Student: The target is the potassium binding protein Kbp: MGFWDFLHGSGKKLETETPDAAPTPAVLKKEVSDLGLDTTGLEIKVEGDKVKLEGQAVSPEVKEKVILAVGNVQGVASVEAEDEPNAPAPRFHTVKKGETLSHIAKAELGHANRYMDIFEANRPMLSQPDEIYPGQVLRIPQAA

The starting nanobody is: EVQLVESGGGLVQAGGSLRLSCVASGITVSDENLAWYRQPPGNERDWVATINDLGTYYADSVKGRFTVSRDNAKNTLYLQMNSLEPEDTATYYCWDHFRKIWGQGTLVTVSS

Tutor: Every structure and outcome here comes from a computational prediction, with no assay behind it.

Student: Numbering sequentially along each chain, the first candidate changes the binder's phenylalanine 98 to leucine, in CDR3. The ring rests against the target's Ser102, His103, Lys106 and Ala112, and its backbone hydrogen-bonds to His103. What happens?

Tutor: The substitution is predicted to weaken binding, so the starting design stays. No reliable pose emerges. Leucine is also hydrophobic, but may lack the broad, flat face this patch suits.

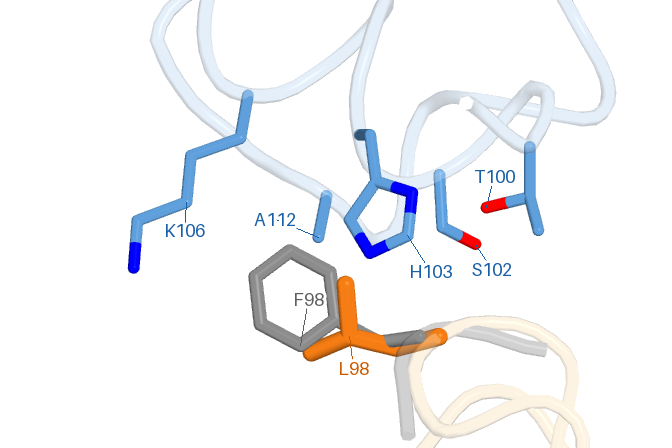
Phenylalanine 98 to leucine near the target's Ser102, His103, Lys106 and Ala112, with the old side chain gray, the new one orange and target residues blue. Throughout, dashed lines are the polar contacts of just the one model drawn; a bond that most other predictions lack is treated as absent in the text.

Student: What about asparagine 33 to glutamine, in CDR1? Asn33 hydrogen-bonds to the backbone of the target's Ala112 and touches Asn113 and Tyr115.

Tutor: This is favored by the calculation and becomes the running best. Gln33 keeps the Asn113 and Tyr115 contacts but loses the hydrogen bond, and the binder's Asn52, His97 and Phe98 lose hydrogen bonds too. Meanwhile its Tyr57 reaches the target's Glu120, and its Tyr58 backbone bonds to Arg123. The benefit may come from the whole binder settling differently.

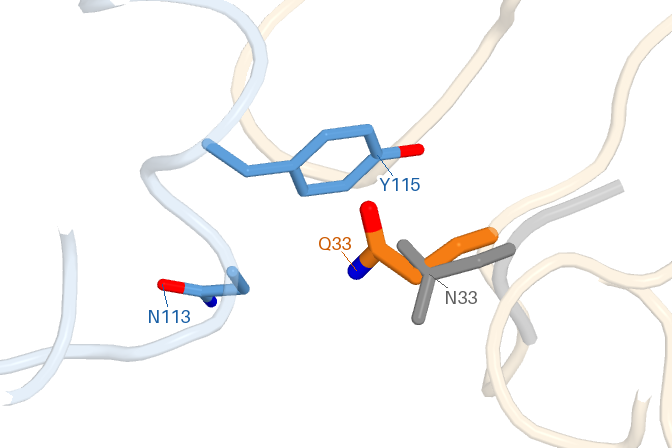
Asparagine 33 to glutamine beside the target's Asn113 and Tyr115, with the old binder laid onto the new pose.

Student: In CDR2, Asn52 now only grazes the target's Asn113, Tyr115 and Met116. How does asparagine 52 to aspartate fare?

Tutor: It is predicted to bind far worse, with no dependable pose, so Asn52 stays. Such light contacts don't explain it. Possibly a negative charge is costly where the interface shields it from water.

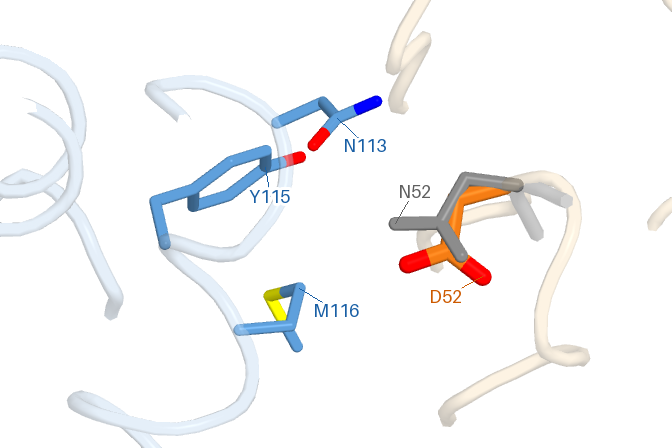
Asparagine 52 to aspartate near the target's Asn113, Tyr115 and Met116.

Student: Next is leucine 54 to arginine, also in CDR2. The leucine lies against the target's Asn113 and Arg114.

Tutor: That is predicted to improve binding, and it is carried forward. Arg54 still touches Arg114 and forms a salt bridge with the target's Asp117. The bridge probably outweighs the repulsion between the neighboring arginines.

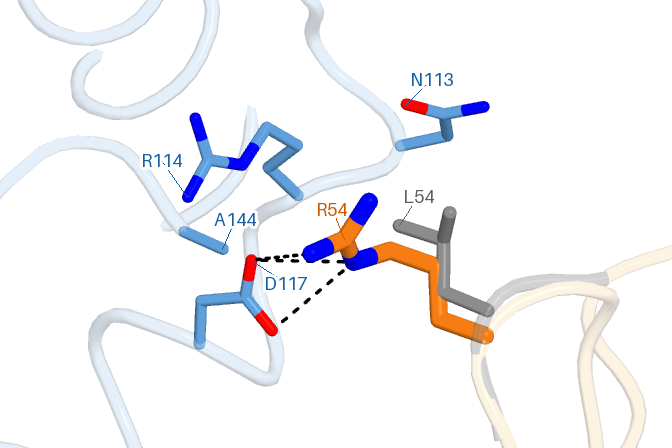
Leucine 54 to arginine with the target's Asn113, Arg114 and Asp117.

Student: And threonine 50 to tyrosine? This CDR2 residue sits against Met116, in a helix of the target.

Tutor: It is strongly disfavored by the calculation, and the running best keeps Thr50. The complex has no trustworthy pose. A large ring may simply not fit where the compact threonine meets the helix.

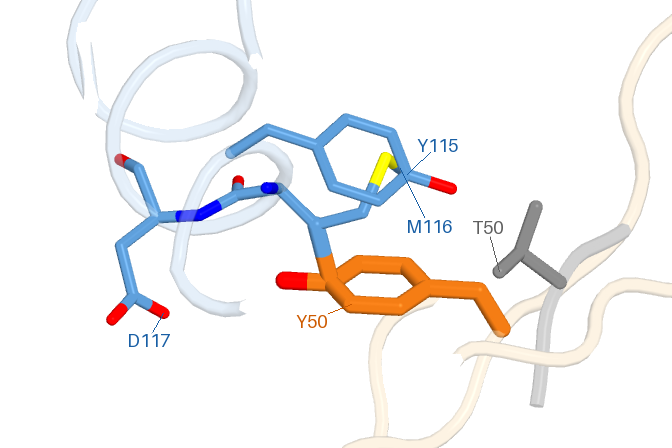
Threonine 50 to tyrosine near the target's Tyr115, Met116 and Asp117.

Student: Back in CDR1, Gln33 touches the target's Asn113 and Tyr115. What does glutamine 33 to serine do?

Tutor: It is predicted to strengthen binding, so Ser33 joins the running best. Serine gives up Asn113, stays against Tyr115 and adds a hydrogen bond to it. Its short, polar side chain seems well placed for that tyrosine.

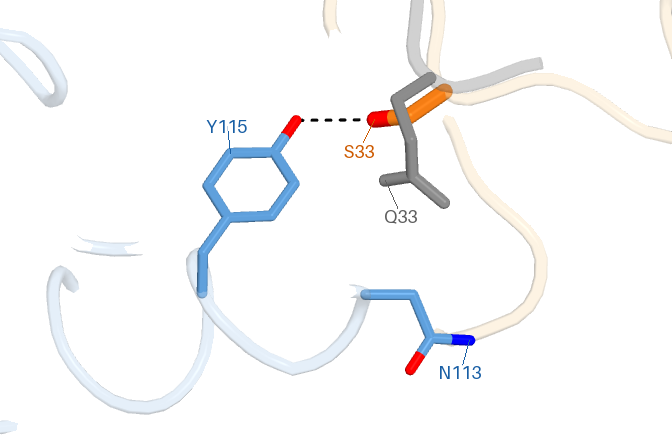
Glutamine 33 to serine beside the target's Asn113 and Tyr115.

Student: Then comes serine 33 to tryptophan, replacing the side chain that touches and hydrogen-bonds to the target's Tyr115.

Tutor: This candidate is predicted to bind much worse and is dropped. Trp33 touches Ala112, Asn113 and Tyr115, but the hydrogen bond is gone. The binder's Asp53 and Arg54 gain contact with Asn113, while its His97 loses Tyr115, Phe98 loses Ala112 and Arg54 fits less closely against Asp117. The bulky ring appears to disturb its neighbors.

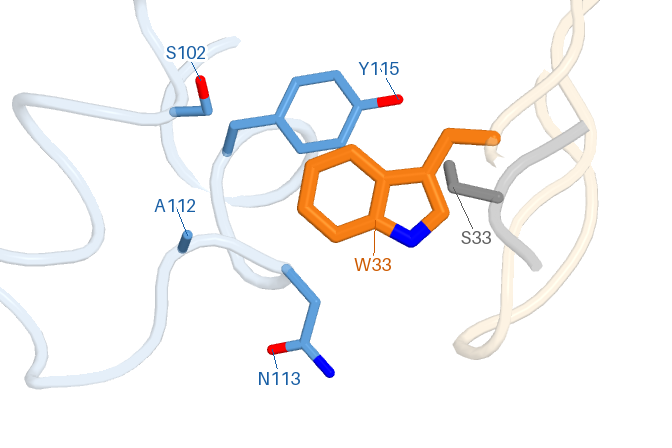
Serine 33 to tryptophan among the target's Ser102, Ala112, Asn113 and Tyr115.

Student: How about serine 33 to arginine, at that same contact with the target's Tyr115?

Tutor: It is predicted to impair binding severely, so Ser33 remains. No convincing pose is found. Arginine can donate hydrogen bonds, but its length and charge together may be too much for this site.

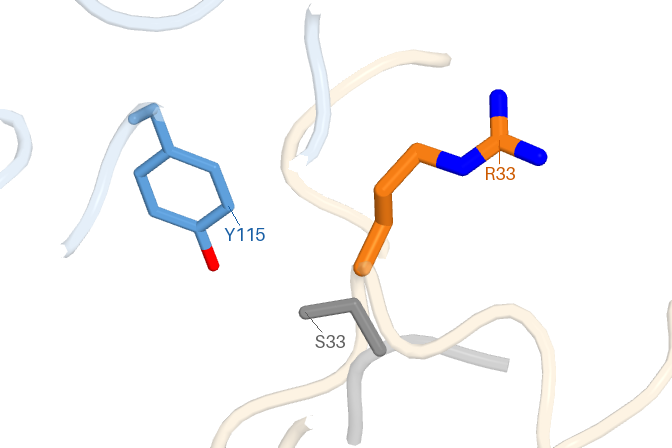
Serine 33 to arginine beside the target's Tyr115.

Student: In CDR3, His97 hydrogen-bonds to the target's Ser102 and leans on Tyr115. What comes of histidine 97 to tryptophan?

Tutor: The substitution is predicted to boost binding and gives a new running best. Trp97 keeps both interactions and spreads across Ser102, Pro129 and Asp130. The binder's framework Tyr37 gains a hydrogen bond to Asp130 and its Phe98 meets Ser102, though Arg54 sits less snugly on Asp117. The larger ring probably fills space that histidine leaves open while preserving the polar link.

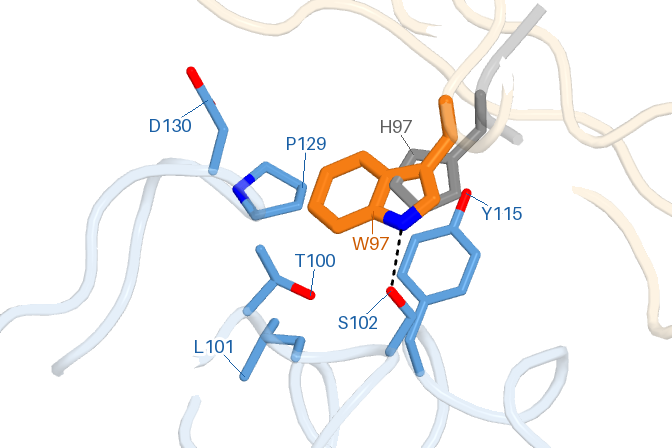
Histidine 97 to tryptophan with the target's Ser102, Tyr115, Pro129 and Asp130.

Student: What of tyrosine 57 to alanine, in CDR2? The ring covers the target's Met116 and Glu120.

Tutor: It is predicted to diminish binding sharply, and Tyr57 is retained. The pose becomes uncertain. A methyl group presumably cannot replace the surface that the ring lays along this helix.

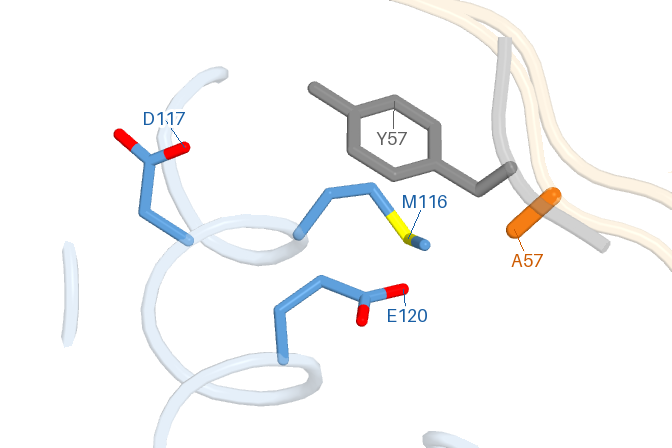
Tyrosine 57 to alanine near the target's Met116, Asp117 and Glu120.

Student: Further along CDR2, Ala59 just brushes the target's Arg123. What about alanine 59 to tyrosine?

Tutor: Predicted binding is about the same, so the running best stands. Tyr59 skims Arg123, Ser127 and Gln128 without settling on any. There seems to be room here, but little for a ring to grip.

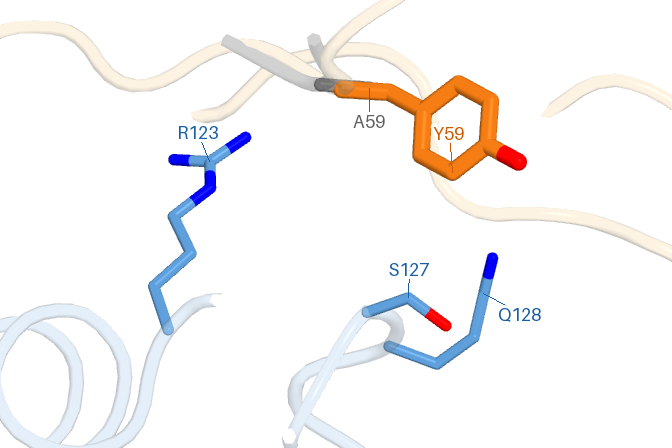
Alanine 59 to tyrosine near the target's Arg123, Ser127 and Gln128.

Student: And alanine 59 to threonine, from that same faint contact with the target's Arg123?

Tutor: The calculation is essentially indifferent, and Ala59 stays. Thr59 also only brushes Arg123. The binder's Arg54 regains close contact with Asp117, without an overall gain. Position 59 probably lies at the rim of the interface.

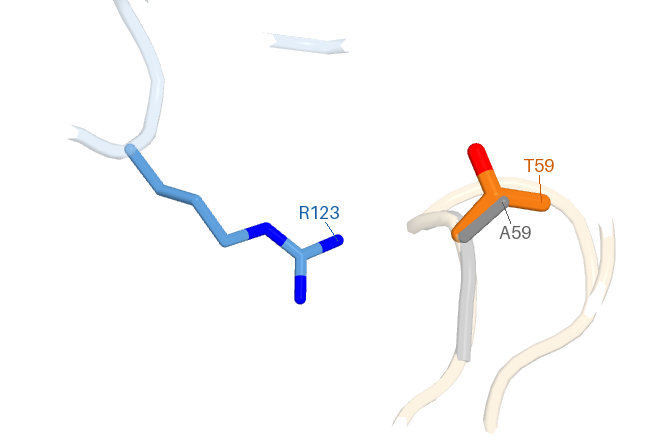
Alanine 59 to threonine near the target's Arg123.

Student: Threonine 50 to tyrosine comes up again, now with Ser33 and Trp97 in the binder. Thr50 still rests on the target's Met116.

Tutor: Again it is predicted to bind far worse, with no credible pose, and Thr50 is kept. The repeat suggests a local lack of room that the other substitutions do not relieve.

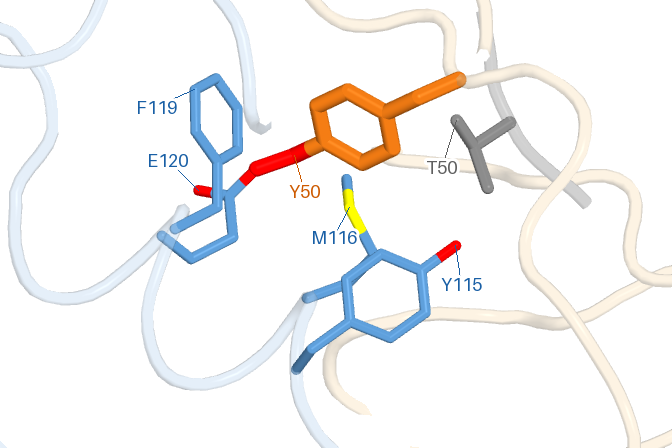
Threonine 50 to tyrosine near the target's Tyr115, Met116, Phe119 and Glu120.

Student: What happens with serine 33 to valine? The serine still touches and hydrogen-bonds to the target's Tyr115.

Tutor: It is heavily disfavored by the calculation, leaving Ser33 in place. No firm pose emerges. Valine is fairly small, but branched and unable to hydrogen-bond through its side chain. Since the longer glutamine is tolerated, size alone is an unlikely explanation: the site seems to prefer uncharged polar side chains.

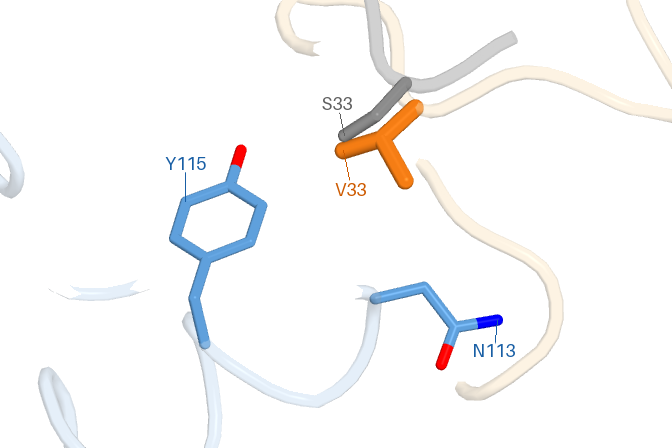
Serine 33 to valine beside the target's Asn113 and Tyr115.

Student: Now tyrosine 58 to glutamate, in CDR2. Tyr58 hydrogen-bonds through its backbone to the target's Arg123.

Tutor: Predicted binding hardly changes, and the running best keeps Tyr58. Glu58 makes the same backbone bond and no salt bridge. That bond does not need a particular side chain, which likely explains the tolerance.

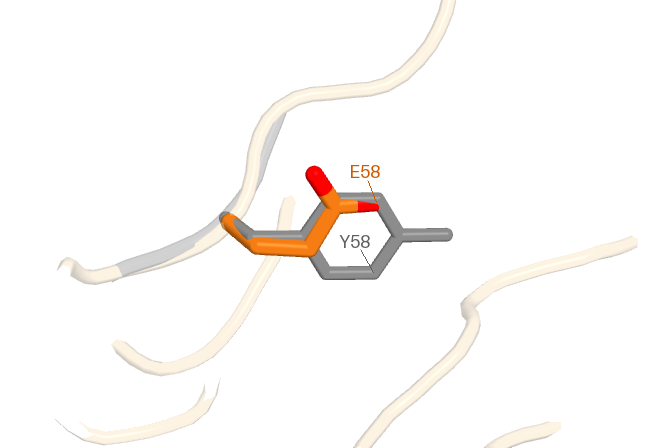
Tyrosine 58 to glutamate, with no target residue close enough to be drawn.

Student: What about phenylalanine 98 to serine? In the running best, this CDR3 ring contacts the target's Ser102, Ala112, Asn113 and Tyr115.

Tutor: It is predicted to weaken binding greatly, so Phe98 stays. Ser98 has no lasting contact with the target. The binder's Trp97 also leaves Ser102 and hydrogen-bonds to Tyr115 instead, while Arg54 moves closer against Asp117. Together with the leucine result, this suggests the ring both covers its own patch and helps position CDR3.

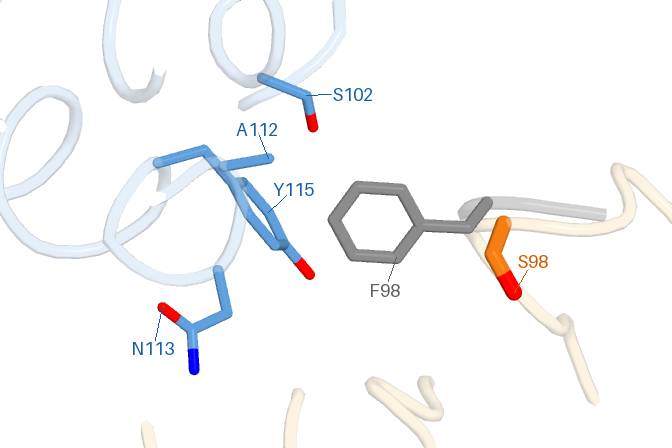
Phenylalanine 98 to serine near the target's Ser102, Ala112, Asn113 and Tyr115.

Student: Which design is best overall?

Tutor: The one combining asparagine 33 to serine, leucine 54 to arginine and histidine 97 to tryptophan. It is predicted to bind far better than the start, and its interface is modelled with confidence.

Its sequence is: EVQLVESGGGLVQAGGSLRLSCVASGITVSDESLAWYRQPPGNERDWVATINDRGTYYADSVKGRFTVSRDNAKNTLYLQMNSLEPEDTATYYCWDWFRKIWGQGTLVTVSS

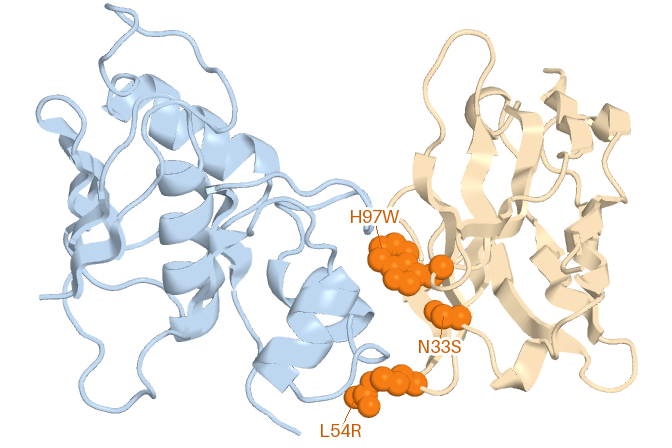
The whole final complex, with the target pale blue, the binder pale orange and the side chains that differ from the start as orange spheres.

Student: So what does this target want from a binder?

Tutor: The predictions favor surrounding the target's Tyr115 with a small, uncharged hydrogen-bonding side chain at binder position 33 and aromatic rings at 97 and 98, with tryptophan at 97 reaching to Pro129 and Asp130. Over the target's Met116, they favor compact threonine at 50 and tyrosine at 57. Arginine at 54 supplies a positive partner for Asp117.

Other binder residues contribute modelled contacts but are untested by substitution. Trp47 lies on the target's Met116, Phe119 and Pro129, Tyr37 hydrogen-bonds to Asp130, Asp53 bonds to Asn113, and Asp60 forms a salt bridge with Arg123.

Binder positions 58 and 59 tolerate the substitutions tried but gain nothing. The predictions argue against tryptophan, arginine or valine at 33, a bulky ring at 50, a negative charge at 52, and removing the ring at 57 or 98.